# Side-chain edits to a helical minibinder against TnpB

The starting design is a 70-residue minibinder that lays two helices against the IS66 family insertion sequence element accessory protein TnpB from Polyangiaceae.

Target sequence: MIPARMAIYVSTERLDLRRSFDGLAGAVREVLREDPLSGALFMFFNKTADRVKILWWDRTGFCLLYKRLERGTFRVPEGLEPGATCIPIEAAEMARLLEGIQLPPAKQRIRALDAGTVR

Starting binder sequence: SEEEDEEEERELMRKYRETKRIYRIYLRRARAAAGAGDARRARENYMLARLLGYINYMHLMAIRAVRARR

Predicted complex (target, then binder):
């Protein structure tokens, strides 16, 4: 059954990110045991955690976002369950991950902005 | 069951609202950076807003699917 909701998965396995669409879709099926056509986002990091690729299917094709940090490394979440192949995360955590360790939490800024614009 | 569908819809609505809030913040940041002439920061925030918008659209489609089952 295709999940009724969007999920964002972070692979616990680091990969050689020279893979492109078909290679990453294969990793989703074979390593993560998930459906690469589900519409979920699948995030993969390289060994040094300074590069990320995000694969998803948008009903017309595979999409890929690739980001390389100029400085520093991504703070890749660690699984709490031994042997887990992927970790589900929320959109806010994905946003913090993609901006690196330099950004304050988005929820703090949301409350500050809401307070400044309240009527 | 109807109870399972109602709980699933409630959780999807929570994710939808949270993602929409975060989307709006990054869009506002992108527009502010563009207005300040900071093209690099504007591009980074627009890219995040676009991805969050896609996630938000997918939450909406999932909500519609749950509602159609009821």
């Amino acid at each position: 059954m295709i999940p009724a909701r969007m999920a964002i998965y972070v692979s616990t396995e680091r990969l050689d990110l020279r893979r492109s669409f078909d290679g990453l879709a294969g990793a989703v099926r074979e390593v993560l045991r998930e459906d690469p056509l589900s519409g979920a986002l699948f995030m993969f990091f390289n060994k040094t955690a300074d590069r990320v690729k995000i694969l998803w299917w948008d009903r017309t094709g595979f999409c890929l976002l690739y980001k390389r940090l100029e400085r520093g490394t991504f703070r890749v979440p660690e699984g709490l369950e031994p042997g887990a192949t992927c970790i589900p995360i929320e959109a806010a955590e994905m946003a913090r991950l993609l901006e690196g360790i330099q950004l304050p939490p988005a929820k703090q800024r949301i409350r500050a902005l809401d307070a400044g614009t309240v009527r | 069951s109807e109870e399972e569908d109602e709980e699933e819809e409630r959780e999807l609505m929570r994710k939808y609202r949270e993602t929409k809030r975060i989307y709006r913040i990054y869009l506002r940041r992108a527009r502010a950076a563009a207005g300040a002439g900071d093209a690099r920061r504007a591009r980074e925030n627009y890219m995040l807003a676009r991805l969050l918008g896609y996630i938000n659209y997918m939450h909406l489609m999932a909500i519609r699917a749950v509602r159609a089952r009821r």

On binder helix 1, R14 and K15 form salt bridges with target E90, while T19, I22 and Y26 follow the target helix spanning A91 to E99. On binder helix 2, L48 meets target L98 and E99. Binder L51, Y54 and I55 cover a hydrophobic patch around target L41, W56 and M94, and binder M58 and H59 rest against target M6.

All structures are computed, and whether an edit strengthens, weakens or maintains binding is likewise calculated rather than measured. Each round edits the parent, meaning the best binder so far.

## The hydrophobic patch and the adjoining helix

Round 1 makes Y54→L, which underperforms the parent in silico. The tyrosine lies against target L41, W56 and D58 and hydrogen-bonds to the backbone of target W57. The variant cannot be placed reliably, plausibly because leucine offers neither the broad ring nor the hydroxyl.

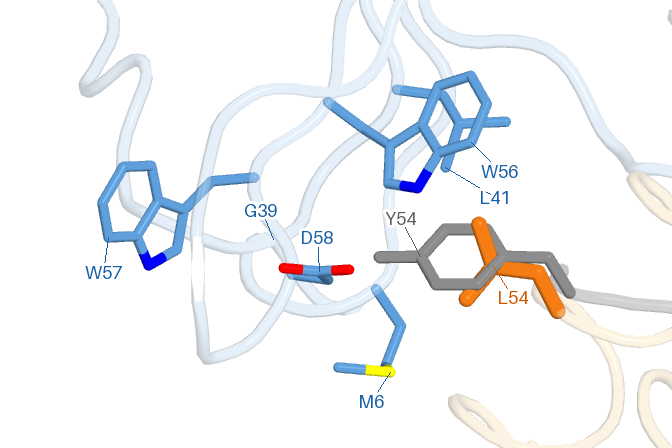
Y54→L, with the old side chain in gray, the new one in orange, and target residues including L41, W56 and W57 in blue. Throughout, dashed lines are the polar contacts of just the one model drawn; a bond that most other predictions lack is treated as absent in the text.

In round 2, I22→F on helix 1 performs about as well as the parent. Isoleucine touches only target A92, whereas phenylalanine also reaches target A95 and R96. The binder shifts, so that its Y26 gains a hydrogen bond to the backbone of target A95 and its Y54 leaves target L41. These changes may offset each other.

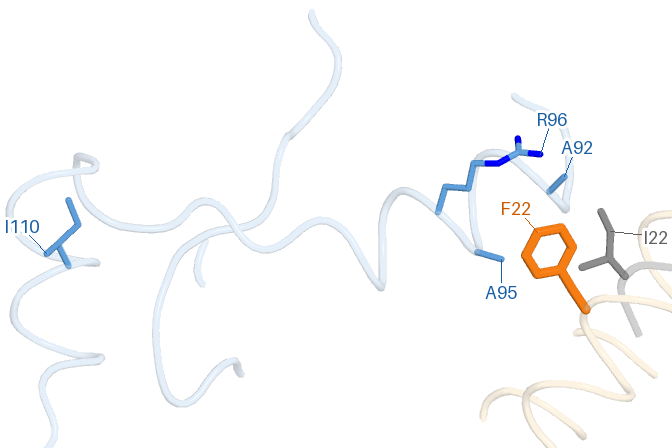
I22→F beside target A92, A95 and R96.

Round 3, L51→I, also comes out level. In a shifted pose, isoleucine keeps target L41 and M94 but trades target W56 for target I54, suggesting that either aliphatic shape can fit here.

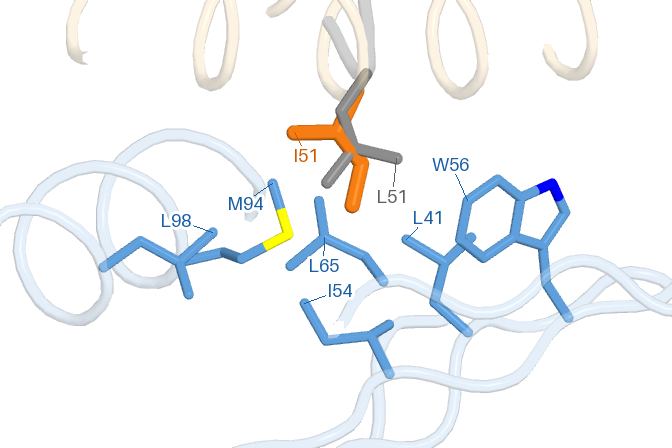
L51→I among target L41, I54, W56 and M94.

## The loops around target E90 and M6

With K15→Y, round 4 underperforms in silico. The edit removes a positive charge paired with target E90, and no dependable bound arrangement emerges. The salt bridge may help position helix 1, or the bulky ring may fit poorly.

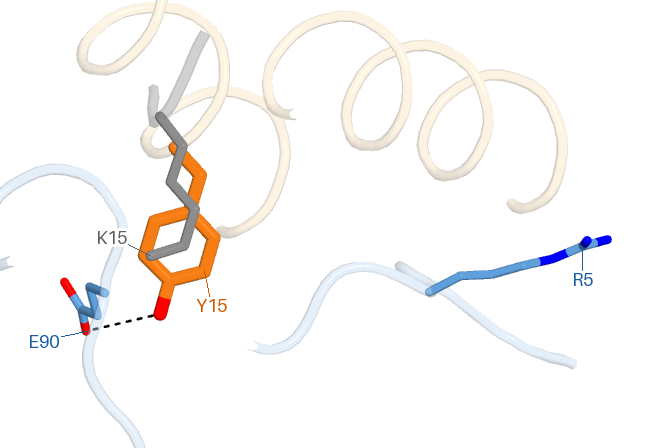
K15→Y near target R5 and E90.

Round 5 introduces E11→L and roughly matches the parent. The glutamate sits near the like charge of target E90, while leucine, in a shifted pose, has no stable partner. Relieving this possible repulsion brings no evident benefit.

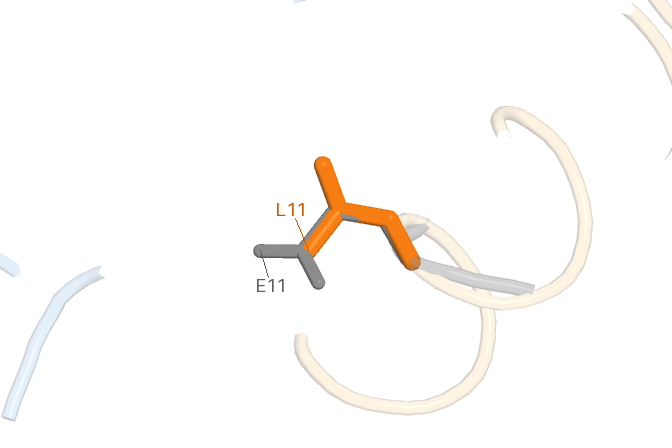
E11→L, with the old binder laid onto the new pose and no target residue near enough to draw.

M61→Y, in round 6, leaves predicted binding essentially unchanged. Neither side chain engages the target consistently from this part of helix 2, and the starting design remains the parent.

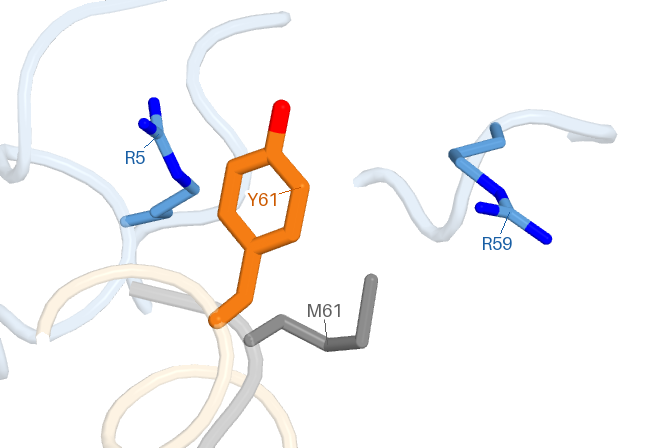
M61→Y with target R5 and R59.

Round 7 combines I22→L with M58→R and outperforms the parent in silico by a wide margin. L22 touches target A92, as isoleucine does. R58 retains the contact with target M6 and extends to target G39, hydrogen-bonding to its backbone. The pose shifts, and binder I55 now meets target M6 too.

Arginine plausibly suits this loop because its aliphatic stem can lie along methionine while its tip donates a hydrogen bond. Neither edit is tested alone, however, so the credit cannot be divided. Both are carried forward.

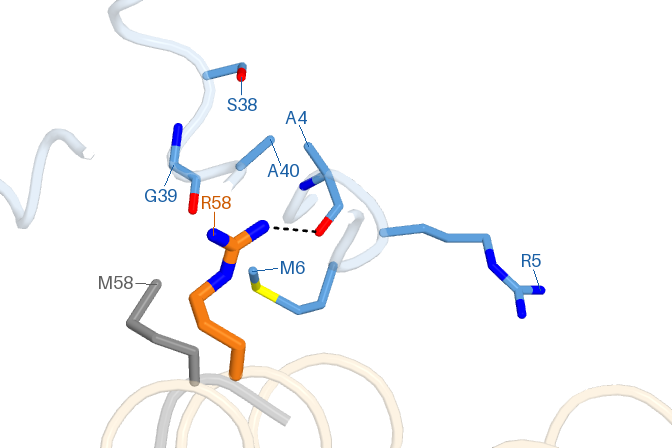
M58→R beside target M6, S38, G39 and A40.

## The region of target K67, L98 and E99

In round 8, R29→W is on a par with the new parent. The salt bridge to target E99 disappears, and tryptophan finds no lasting contact. Elsewhere, binder R58 gains a hydrogen bond to the backbone of target S38, and binder Y54 loses target D58. The salt bridge appears dispensable, although the parent keeps R29.

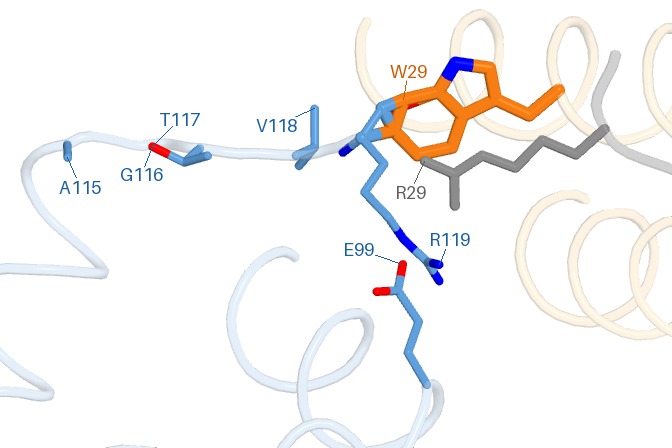
R29→W near target E99 and the target segment from A115 to R119.

Round 9 makes E44→T, which outperforms the parent in silico and is retained. The glutamate on helix 2 has no stable partner, and threonine only grazes target K67. Binder E18 also approaches the like charge of target E90, and binder I55 loses target A91, so the contacts do not readily explain the gain.

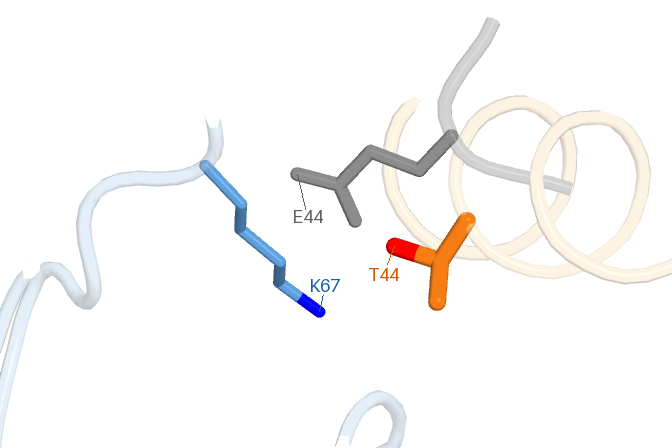
E44→T next to target K67.

L48→I follows in round 10 and outperforms in silico, giving the next parent. Both isomers sit against target A95, L98 and E99, but the neighbouring binder M47 now reaches target L98 as well. Branching closer to the backbone may let this stretch of helix 2 settle more snugly.

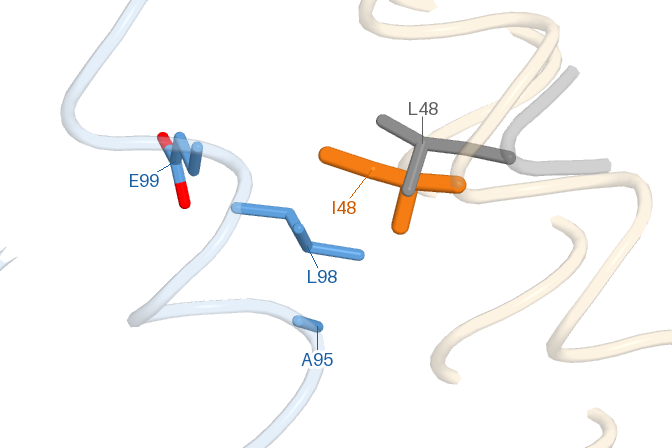
L48→I against target A95, L98 and E99.

Round 11 pairs K15→G with Y26→W, and the variant underperforms in silico. Glycine gives up what is by now a marginal contact with target E90. Tryptophan keeps target A95 but loses the tyrosine's packing and hydrogen bond with target E99.

Although binder L12 gains target M6, binder L51 loses target L65, and binder Y54 loses both target L41 and a hydrogen bond to the backbone of target G39. The missing hydroxyl at position 26 or glycine's low helix propensity could each contribute.

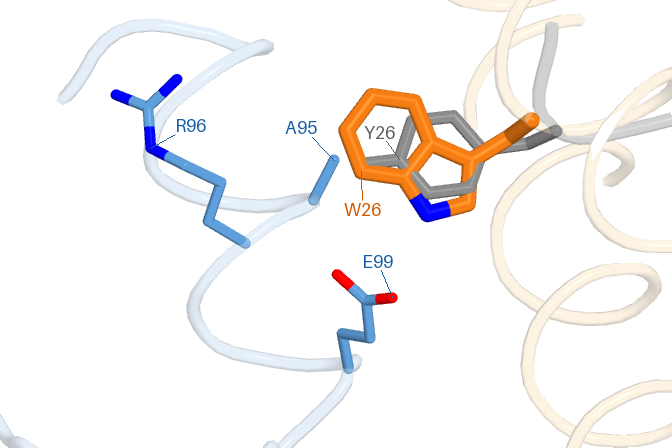
Y26→W beside target A95, R96 and E99.

## The centre of the interface and its rim

In round 12, I55→F underperforms the parent in silico by a large margin. Isoleucine nestles among target M6, I8, L41, A91 and M94. Phenylalanine keeps the first three and adds target A7, but leaves the helical residues A91 and M94. Binder L52 also parts from target M94. The ring is probably too large to bridge the target's strands and helix in the same way.

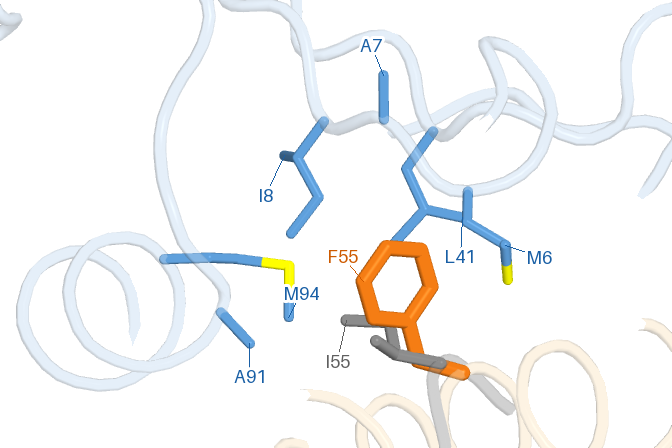
I55→F among target M6, A7, I8, L41, A91 and M94.

Round 13 applies L51→I together with I55→R and heavily underperforms in silico. Both parent residues lie in the hydrophobic patch, and the variant has no trustworthy modelled position. Since L51→I alone is neutral in an earlier parent, the likelier cause is the cost of burying arginine's charge among nonpolar side chains.

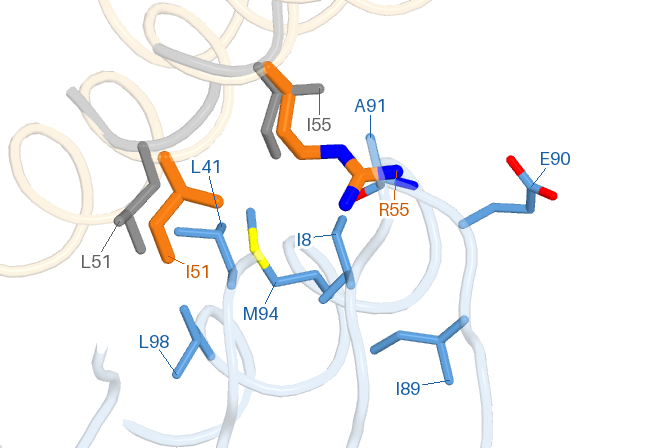
I55→R and L51→I, with the variant laid onto the parent's pose near target I8, L41, A91, M94 and L98.

A65→Y, in round 14, makes no appreciable difference. Alanine has no regular contact, whereas tyrosine reaches target P3. This peripheral contact seems to add little, and the edit is not kept.

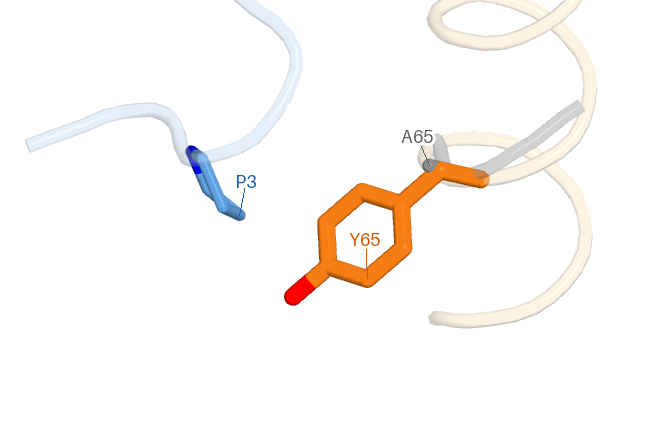
A65→Y next to target P3.

Round 15 joins T19→Y with N45→I, and the pair greatly underperforms in silico. Where threonine merely brushes target A91, tyrosine lies against it and hydrogen-bonds to target E90. Isoleucine lightly touches target E99, where asparagine has no stable partner. Binder L12 and L52 gain target M6 and A91, respectively, and binder R41 forms a salt bridge with target E99.

Against these gains, binder Y26, L52 and I55 lose packing with target E99, M94 and M6, respectively. The established packing may be worth more than the new contacts, but neither edit can be singled out.

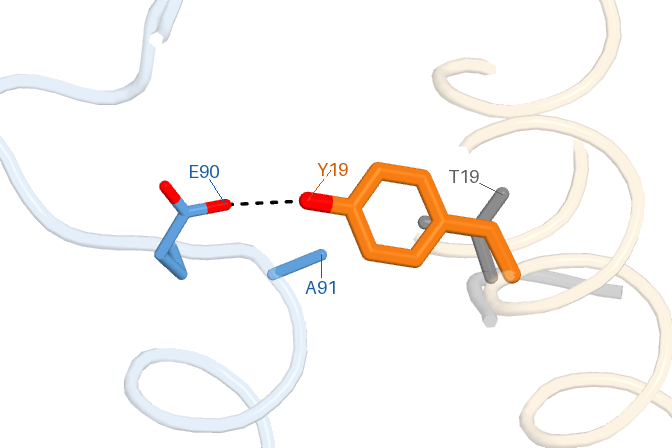
T19→Y beside target E90 and A91.

In round 16, H59→L underperforms the parent in silico. Either side chain contacts target M6, but with leucine, binder I55 loses that methionine while binder K15 gains target I2. Histidine may help hold target M6 where binder I55 can reach it.

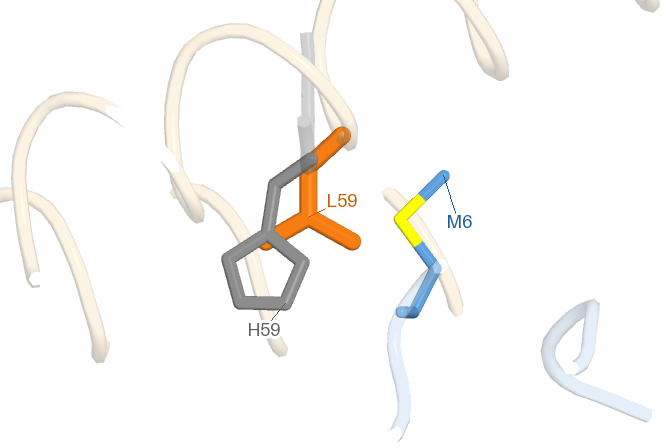
H59→L against target M6.

## The interface as a whole

The best design is the parent established in round 10. It carries I22→L, E44→T, L48→I and M58→R, far outperforms the starting design in silico, and has a confidently predicted interface.

Final binder sequence: SEEEDEEEERELMRKYRETKRLYRIYLRRARAAAGAGDARRARTNYMIARLLGYINYRHLMAIRAVRARR

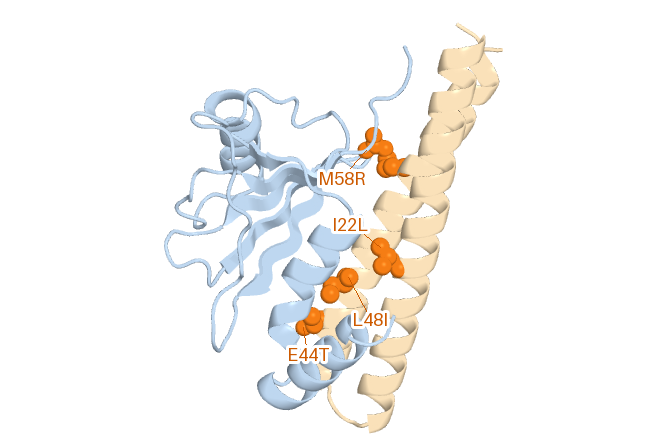
The whole final complex, with the target in pale blue, the binder in pale orange and the side chains that differ from the start as orange spheres.

The predictions favor a closely fitted hydrophobic face on binder helix 2. At its centre, position 55 suits a compact aliphatic residue such as isoleucine, facing target M6, I8, L41 and M94. Binder position 51 accepts leucine or isoleucine in the starting design, while position 48 prefers isoleucine against the target helix, supported by binder M47 and L52.

Around that core, they favor side chains that combine packing with polar groups. Binder Y54 covers target L41 and W56 and hydrogen-bonds to the target backbone at G39 and W57. Binder R58, introduced together with L22, also bonds to target G39, and H59 is preferred to leucine beside target M6. Threonine is preferred to glutamate at binder position 44 and hydrogen-bonds to target K67 in the final model. On helix 1, binder L22 and Y26 line the target helix at A92, A95 and E99.

The predictions disfavor a bulky ring, and probably a charge, at binder position 55, along with leucine at 54 or 59 and tyrosine at 15. They also disfavor the pairs K15→G with Y26→W and T19→Y with N45→I. Aromatic residues at binder positions 22, 29, 61 and 65 bring no computed benefit, so preserving the central packing appears to matter more than adding contacts at the rim.